Client: Which surface does this binder cover? The target is nicotine blue oxidoreductase from Bacillota, possibly just one domain of it.

Target sequence: MKLVCILMAAGAGKRFGSNKLVALYEGKPLYERAMDAIPAEKLDRVIVVTGCEDILAEAEERGFETVLNDRPEDGVSLTIRLGLARAKGLGADAAMFMVCDQPRLTRGSVAKLIDAFRADPDRIALMADGSRRGNPAIFPEAYFGELCDLPEDAGGSLVICRHEDRLTLHQIGDPRELVDVDRREQLGN

My starting 67-residue minibinder: QYNMPEYDPERLARMSPAELRALMEYLMERAKRGDKEARELLKLVQRALAKAYGFPPGSIYIGVPPQ

Backbone model:
């Protein structure tokens, strides 16, 4: 079974130069922390989707595949479609979507999520702490069509909500790993 | 049944997950056909679904959310 990682790293094209992902969290860029959390040895391929030159360069240094998103203003659904087009061309049976805004996420925890997915690969696997959910999320190929059909501004959680009876909620040991950064003040100055 | 003025954030917060999913499906179809009002309301519905299902804001978009 071929599992690929898609790192969602498109900067907002509407705000050139205001890319949160290059901002530092405890001295390291958010995108770099996300790449550090990817357990590449447990994956067939890593695909980084971005329009940011710094992120493209770092992905190449790490030997990850890159997909250019030169229209990030078209919304997150374009980033999903671009990543899945590459994953489908590679023959992926499943895709793990990672984001850059969970800076405390660890490689070890992602590796355990991958193990949980492989134990029941017909189900969508999510990180969880009780009823609280987060990223990464791993989708079997059966759901790629729905992900590609998302309208502008819609994300993968809408596909998850359609399939509540088909989820594996992988309980994380440290709930701080699910904390996301969505405001500048959370970056620690 | 579609009524944009009746679907403000307070109304959406009182809807069941099943009701929110039904509205989501309706709005997704309208948004695919270019209905801009449906697309705007869909943003509010996504936030309500996130709260109902315990998703943090980032997981709704699989990526950096637009602001």
């Amino acid at each position: 079974m071929k599992l690929v990682c898609i790192l969602m790293a498109a900067g907002a094209g509407k705000r050139f130069g205001s890319n949160k992902l290059v901002a530092l969290y405890e001295g390291k860029p958010l995108y770099e922390r996300a790449m550090d959390a990817i357990p590449a040895e447990k994956l067939d391929r890593v695909i980084v989707v971005t329009g940011c030159e710094d992120i493209l360069a770092e992905a190449e240094e790490r030997g990850f595949e890159t997909v250019l998103n030169d229209r990030p203003e078209d919304g997150v659904s374009l980033t999903i479609r671009l990543g899945l087009a590459r994953a489908k061309g590679l023959g992926a049976d499943a895709a793990m979507f990672m984001v850059c805004d969970q800076p405390r996420l660890t490689r070890g925890s992602v590796a355990k999520l991958i193990d949980a997915f492989r134990a029941d690969p017909d189900r969508i696997a999510l990180m969880a702490d009780g009823s609280r959910r987060g990223n990464p999320a791993i989708f079997p190929e059966a759901y790629f069509g729905e992900l590609c059909d998302l309208p502008e501004d819609a994300g993968g959680s809408l596909v998850i909500c359609r399939h509540e009876d088909r989820l594996t909620l992988h309980q994380i040991g440290d709930p701080r790993e699910l904390v996301d950064v969505d405001r500048r003040e959370q970056l620690g100055n | 049944q579609y009524n944009m003025p009746e679907y403000d954030p307070e109304r959406l917060a009182r809807m069941s997950p099943a009701e929110l999913r039904a509205l989501m499906e309706y709005l997704m179809e309208r948004a695919k056909r270019g209905d801009k009002e449906a697309r705007e309301l869909l943003k509010l519905v996504q936030r309500a679904l996130a709260k109902a299902y315990g998703f943090p804001p980032g997981s709704i978009y699989i990526g950096v959310p637009p602001q």

Consultant: Two binder helices lie against the target's stretch from Asp149 to Glu164, and the binder's tail loop runs past the target's Arg133 toward Met8, Phe97 and Phe139. All the structures and binding outcomes here are computed, with nothing measured at the bench.

Client: Taking the start as the working design, is there any binding benefit from p.Tyr53Met?

Consultant: None; it's a predicted liability. Binder Tyr53, in the third helix, rests against the target's Arg133, Cys161 and Glu164, and its backbone hydrogen-bonds to Arg133. Methionine yields no reliable pose; a flexible chain may be a poor substitute for a flat ring.

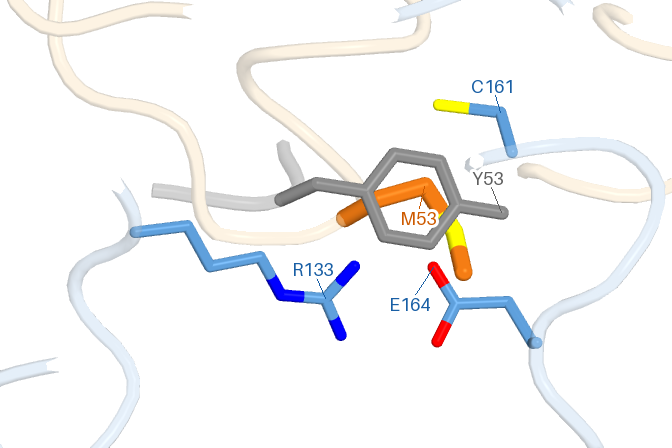
The p.Tyr53Met site, with the old side chain gray, the new one orange, and target residues Arg133, Cys161 and Glu164 blue. Only one of the repeated predictions is pictured each time, with dashes for its possible hydrogen bonds; the text follows the consensus of the predictions, so the two can differ.

Client: Does p.Pro56Lys improve or worsen binding?

Consultant: Neither; it looks neutral in the prediction. In the binder's loop, proline leans on target Arg133. Lysine makes a backbone hydrogen bond there and touches target Leu178, but brings positive charge near target Arg132, so the effects may cancel.

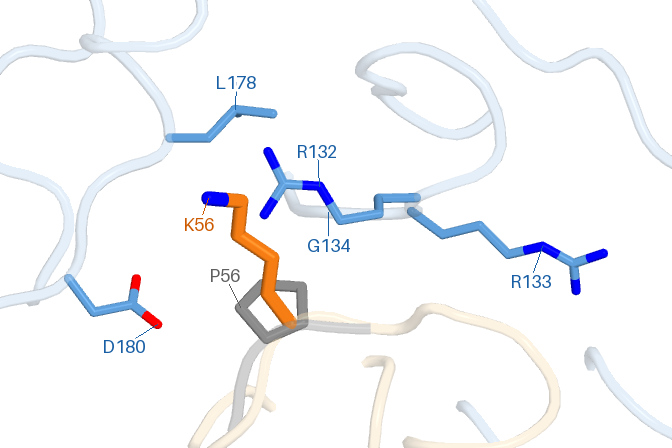
The p.Pro56Lys change beside target Arg132, Arg133 and Leu178.

Client: Does p.Ala31Lys tend to improve or spoil binding?

Consultant: It's predicted to spoil it. Ala31, in the binder's second helix, just grazes target Pro151. With lysine the complex has no dependable arrangement, perhaps because a long, charged side chain doesn't fit there.

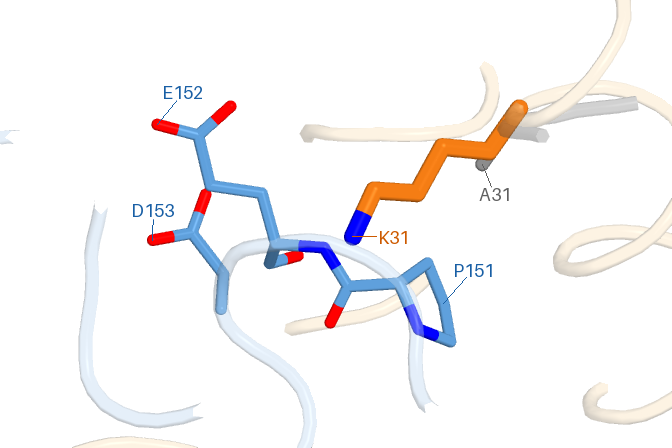
The p.Ala31Lys variant laid onto the earlier pose, near target Pro151, Glu152 and Asp153.

Client: With p.Ala31Ser, does the binder become less sticky?

Consultant: No, about equally sticky, as modelled. Serine settles against target Pro151, and binder Tyr61 picks up target Ala154 and Gly155. Small size seems to suit position 31, but alanine stays.

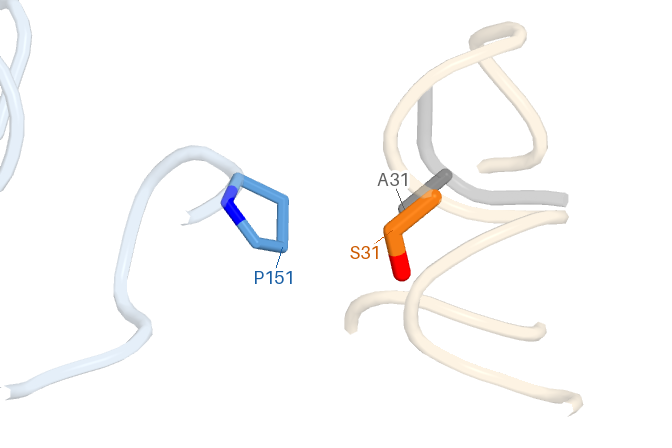
The p.Ala31Ser change beside target Pro151.

Client: Would p.Tyr53Phe bind any differently from the working design?

Consultant: Essentially no differently, by prediction. Phenylalanine keeps the packing against target Arg133, Cys161 and Glu164, and the backbone hydrogen bond. Together with the methionine result, that suggests the ring matters and the hydroxyl is dispensable. Tyrosine stays.

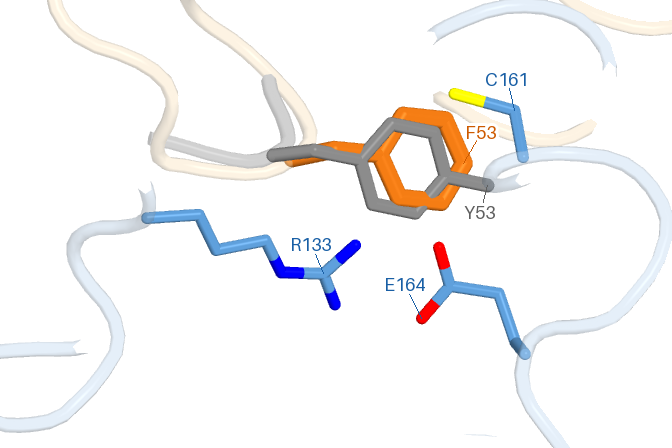
The p.Tyr53Phe change among target Arg133, Cys161 and Glu164.

Client: Explain how p.Glu25Gln changes binding.

Consultant: It erodes predicted binding. Glu25, in the binder's second helix, lies against target Arg162 and forms a salt bridge with it. Glutamine is similar in shape but uncharged, and no trustworthy pose emerges, which points to the charge as important.

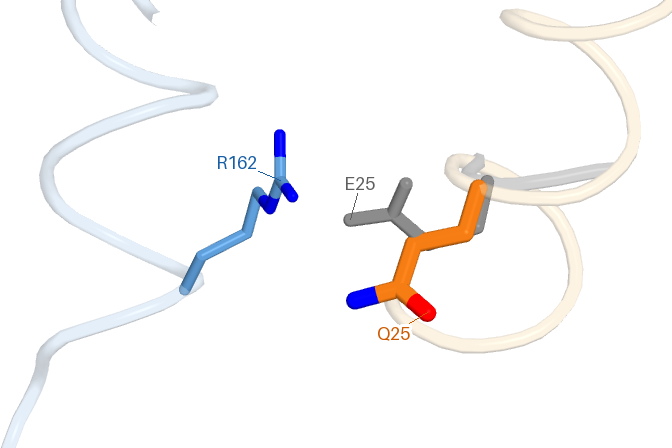
The p.Glu25Gln change opposite target Arg162.

Client: Any binding benefit from p.Ile62Trp?

Consultant: Yes, a predicted benefit. In the binder's loop, isoleucine contacts target Met8, Phe97, Phe139 and Gly156. Tryptophan keeps Gly156 and gains a hydrogen bond from its backbone to target Ser157, while binder Arg39 now packs against target Glu152. The larger ring may reseat the loop favorably. This becomes the working design.

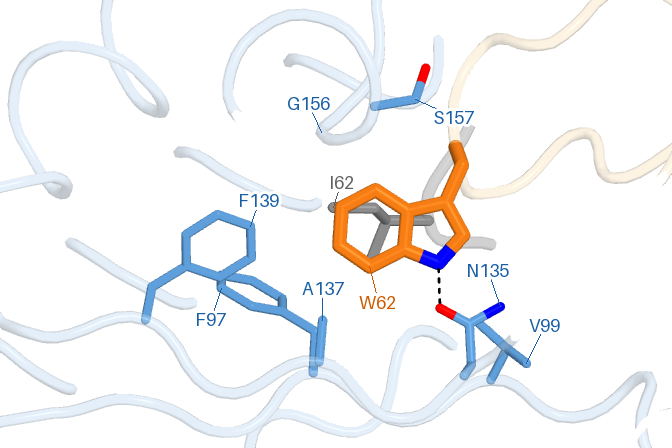
The p.Ile62Trp change near target Phe97, Phe139, Gly156 and Ser157.

Client: Can you tell me whether p.Glu25Lys improves or worsens binding?

Consultant: It worsens predicted binding greatly, leaving no credible pose. The binder's salt-bridging glutamate becomes a positive residue facing target Arg162, so attraction presumably turns into repulsion.

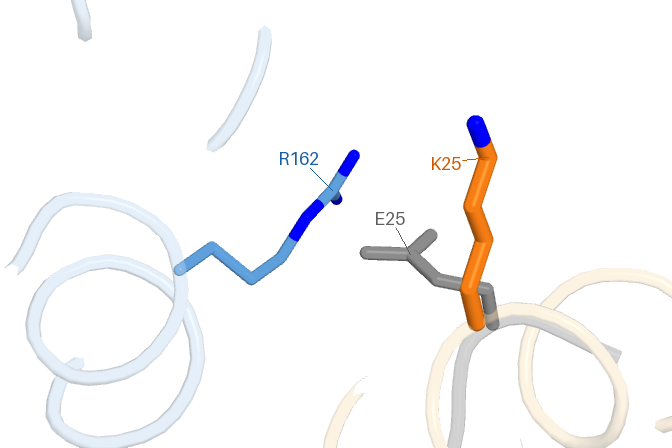
The p.Glu25Lys change opposite target Arg162.

Client: Is p.Tyr61Asp likely to improve or spoil binding?

Consultant: The prediction is that it spoils it. In the working design's loop, Tyr61 sits against target Met8 and Val99. Aspartate only brushes target Val76, and although binder Trp62 gains target Ile80 and Val99, that doesn't compensate. A short, charged group probably suits this greasy patch poorly.

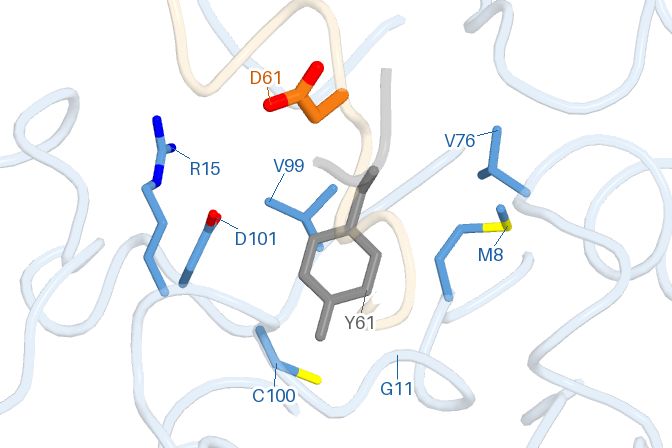
The p.Tyr61Asp change near target Met8, Val76 and Val99.

Client: Does p.Met28Arg make the binder less sticky?

Consultant: Yes, far less sticky in the prediction, with no convincing pose. Met28, in the binder's second helix, nestles against target Pro151 and Leu158. Arginine would put a charge on that nonpolar surface, near target Arg162, which may explain the loss.

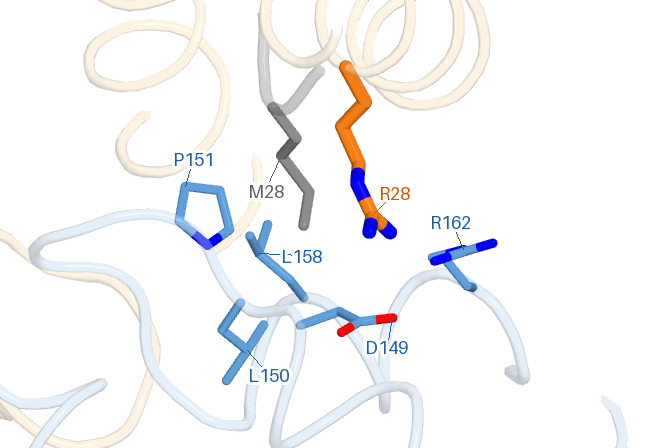
The p.Met28Arg change near target Pro151, Leu158 and Arg162.

Client: With Trp62 now in place, would p.Glu25Gln bind any differently from the working design?

Consultant: Yes, it's expected to bind more weakly. This time there is a pose to inspect: glutamine hardly reaches target Arg162, the salt bridge is gone, and binder Pro56 loses its contact with target Arg133. That supports the need for negative charge at position 25.

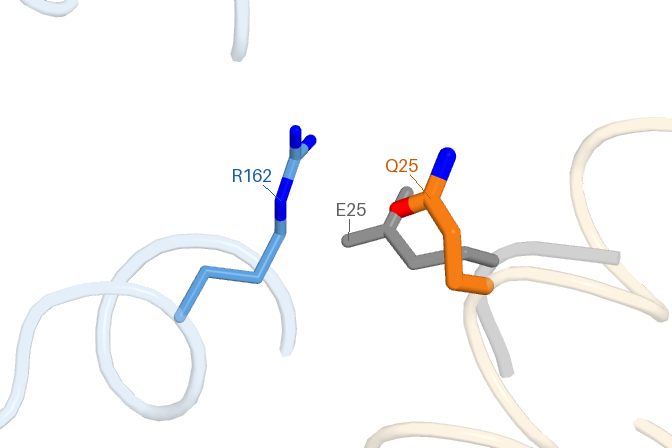
The p.Glu25Gln change in the Trp62 design, opposite target Arg162.

Client: Briefly, how does p.Tyr61Phe change binding?

Consultant: It greatly boosts predicted binding. Where tyrosine meets target Met8 and Val99, phenylalanine packs against target Ile80, Phe97, Phe139 and Gly156, and pairs backbones with Gly156. Binder Trp62 likewise pairs backbones with target Ser157, though binder Arg39 and Pro56 lose their packing on target Glu152 and Arg133, respectively. Without the hydroxyl, the ring can probably settle into a hydrophobic pocket, which also fits aspartate's poor showing. The working design now carries Phe61 and Trp62.

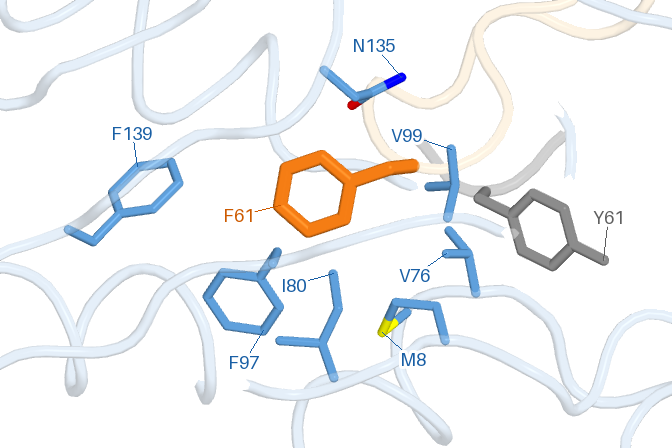
The p.Tyr61Phe change among target Met8, Ile80, Phe97 and Phe139.

Client: Is there a binding benefit from p.Ile60Ser?

Consultant: Yes, the modelling indicates one. This binder loop isoleucine only skims target Val76 and Asp101, whereas with serine the backbone hydrogen-bonds to Asp101. Binder Ser59 gains a hydrogen bond to target Asn135, and binder Lys32 and Arg39 gain packing on target Pro151 and Glu152. Binder Phe55, Pro56 and Trp62 give up target Leu126, Arg132 and Phe139, respectively. A smaller residue may let the loop lie more comfortably. Ser60 joins the working design.

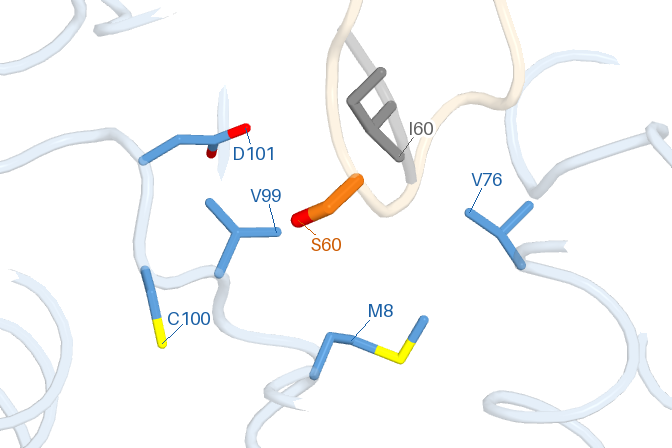
The p.Ile60Ser change near target Val76 and Asp101.

Client: Does p.Met24Lys improve binding or worsen it?

Consultant: It worsens it sharply, as computed. Met24, in the binder's second helix, covers target Leu158, while lysine finds no lasting partner. Neighboring binder residues let go too: Arg21 of target Cys161, Glu25 of target Arg162, and Met28 of target Pro151. A charge in this hydrophobic contact seems to dislodge the helix.

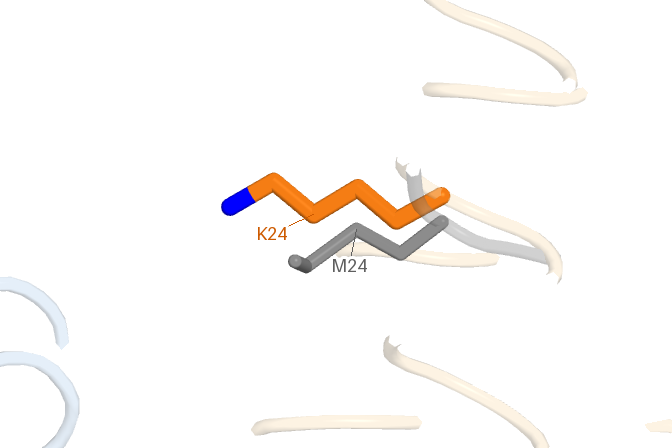
The p.Met24Lys site, with the old binder laid onto the new pose and no target residue close enough to draw.

Client: Would p.Gln46Asn tend to improve or spoil binding?

Consultant: It seems to do neither in the prediction. Gln46, in the binder's third helix, hydrogen-bonds to the backbone of target Asp153 and Gly155, and touches Ala154 and Leu158. The shorter asparagine keeps Leu158 and bonds to target Ser157 instead, apparently an even trade. Glutamine stays.

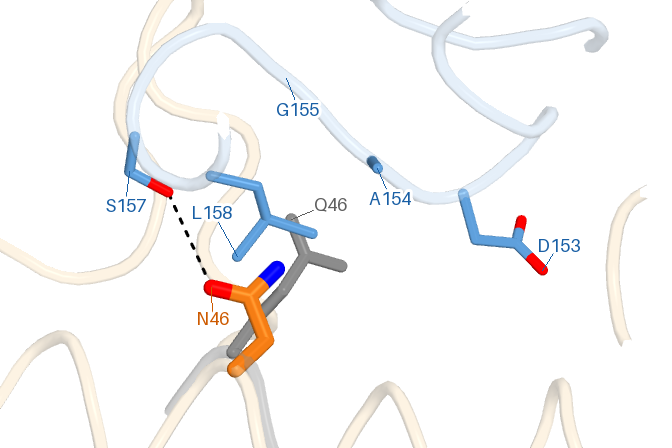
The p.Gln46Asn change near target Asp153, Gly155, Ser157 and Leu158.

Client: With p.Pro57Gln, does the binder become less sticky?

Consultant: No, its predicted stickiness is about the same. This binder loop proline has only glancing contact with target Asp180, and glutamine is similarly marginal against Asp180 and Asp182. Little seems to be at stake here, and proline stays.

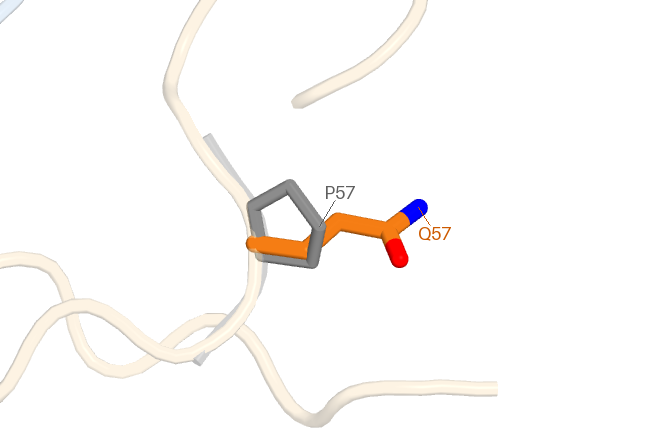
The p.Pro57Gln site, with no target residue close enough to draw.

Client: So which design is best overall?

Consultant: The one combining p.Ile62Trp, p.Tyr61Phe and p.Ile60Ser. It's predicted to bind far better than the start, with a confidently modelled interface.

Its sequence: QYNMPEYDPERLARMSPAELRALMEYLMERAKRGDKEARELLKLVQRALAKAYGFPPGSSFWGVPPQ

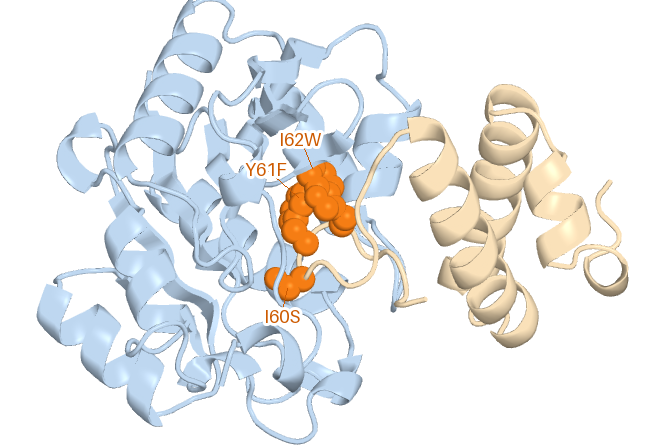
The whole final complex, with the target pale blue, the binder pale orange and the side chains that differ from the start as orange spheres.

Client: What does this target want from a binder?

Consultant: In the binder's loop, the predictions favor phenylalanine at 61, in the pocket of target Met8, Ile80, Phe97 and Phe139. They favor tryptophan at 62, which ends up against target Leu126, Asn135, Ala137 and Ile160, and a small serine at 60, beside target Asp101. Backbone hydrogen bonds to target Gly156 and Ser157 appear to secure that loop.

On the binder's helices, they favor nonpolar methionines at 24 and 28 over target Leu158, a negative charge at 25 facing target Arg162, a small residue at 31, and an aromatic ring at 53. Either amide serves at 46, and 56 and 57 tolerate the changes tried. Salt bridges from binder Lys32, Arg39 and Lys43 to target Asp149, Glu152 and Asp153 persist, though their worth is untested.

The predictions argue against positive charge at binder positions 24, 25, 28 and 31, neutralizing Glu25, losing the ring at 53, and placing aspartate at 61.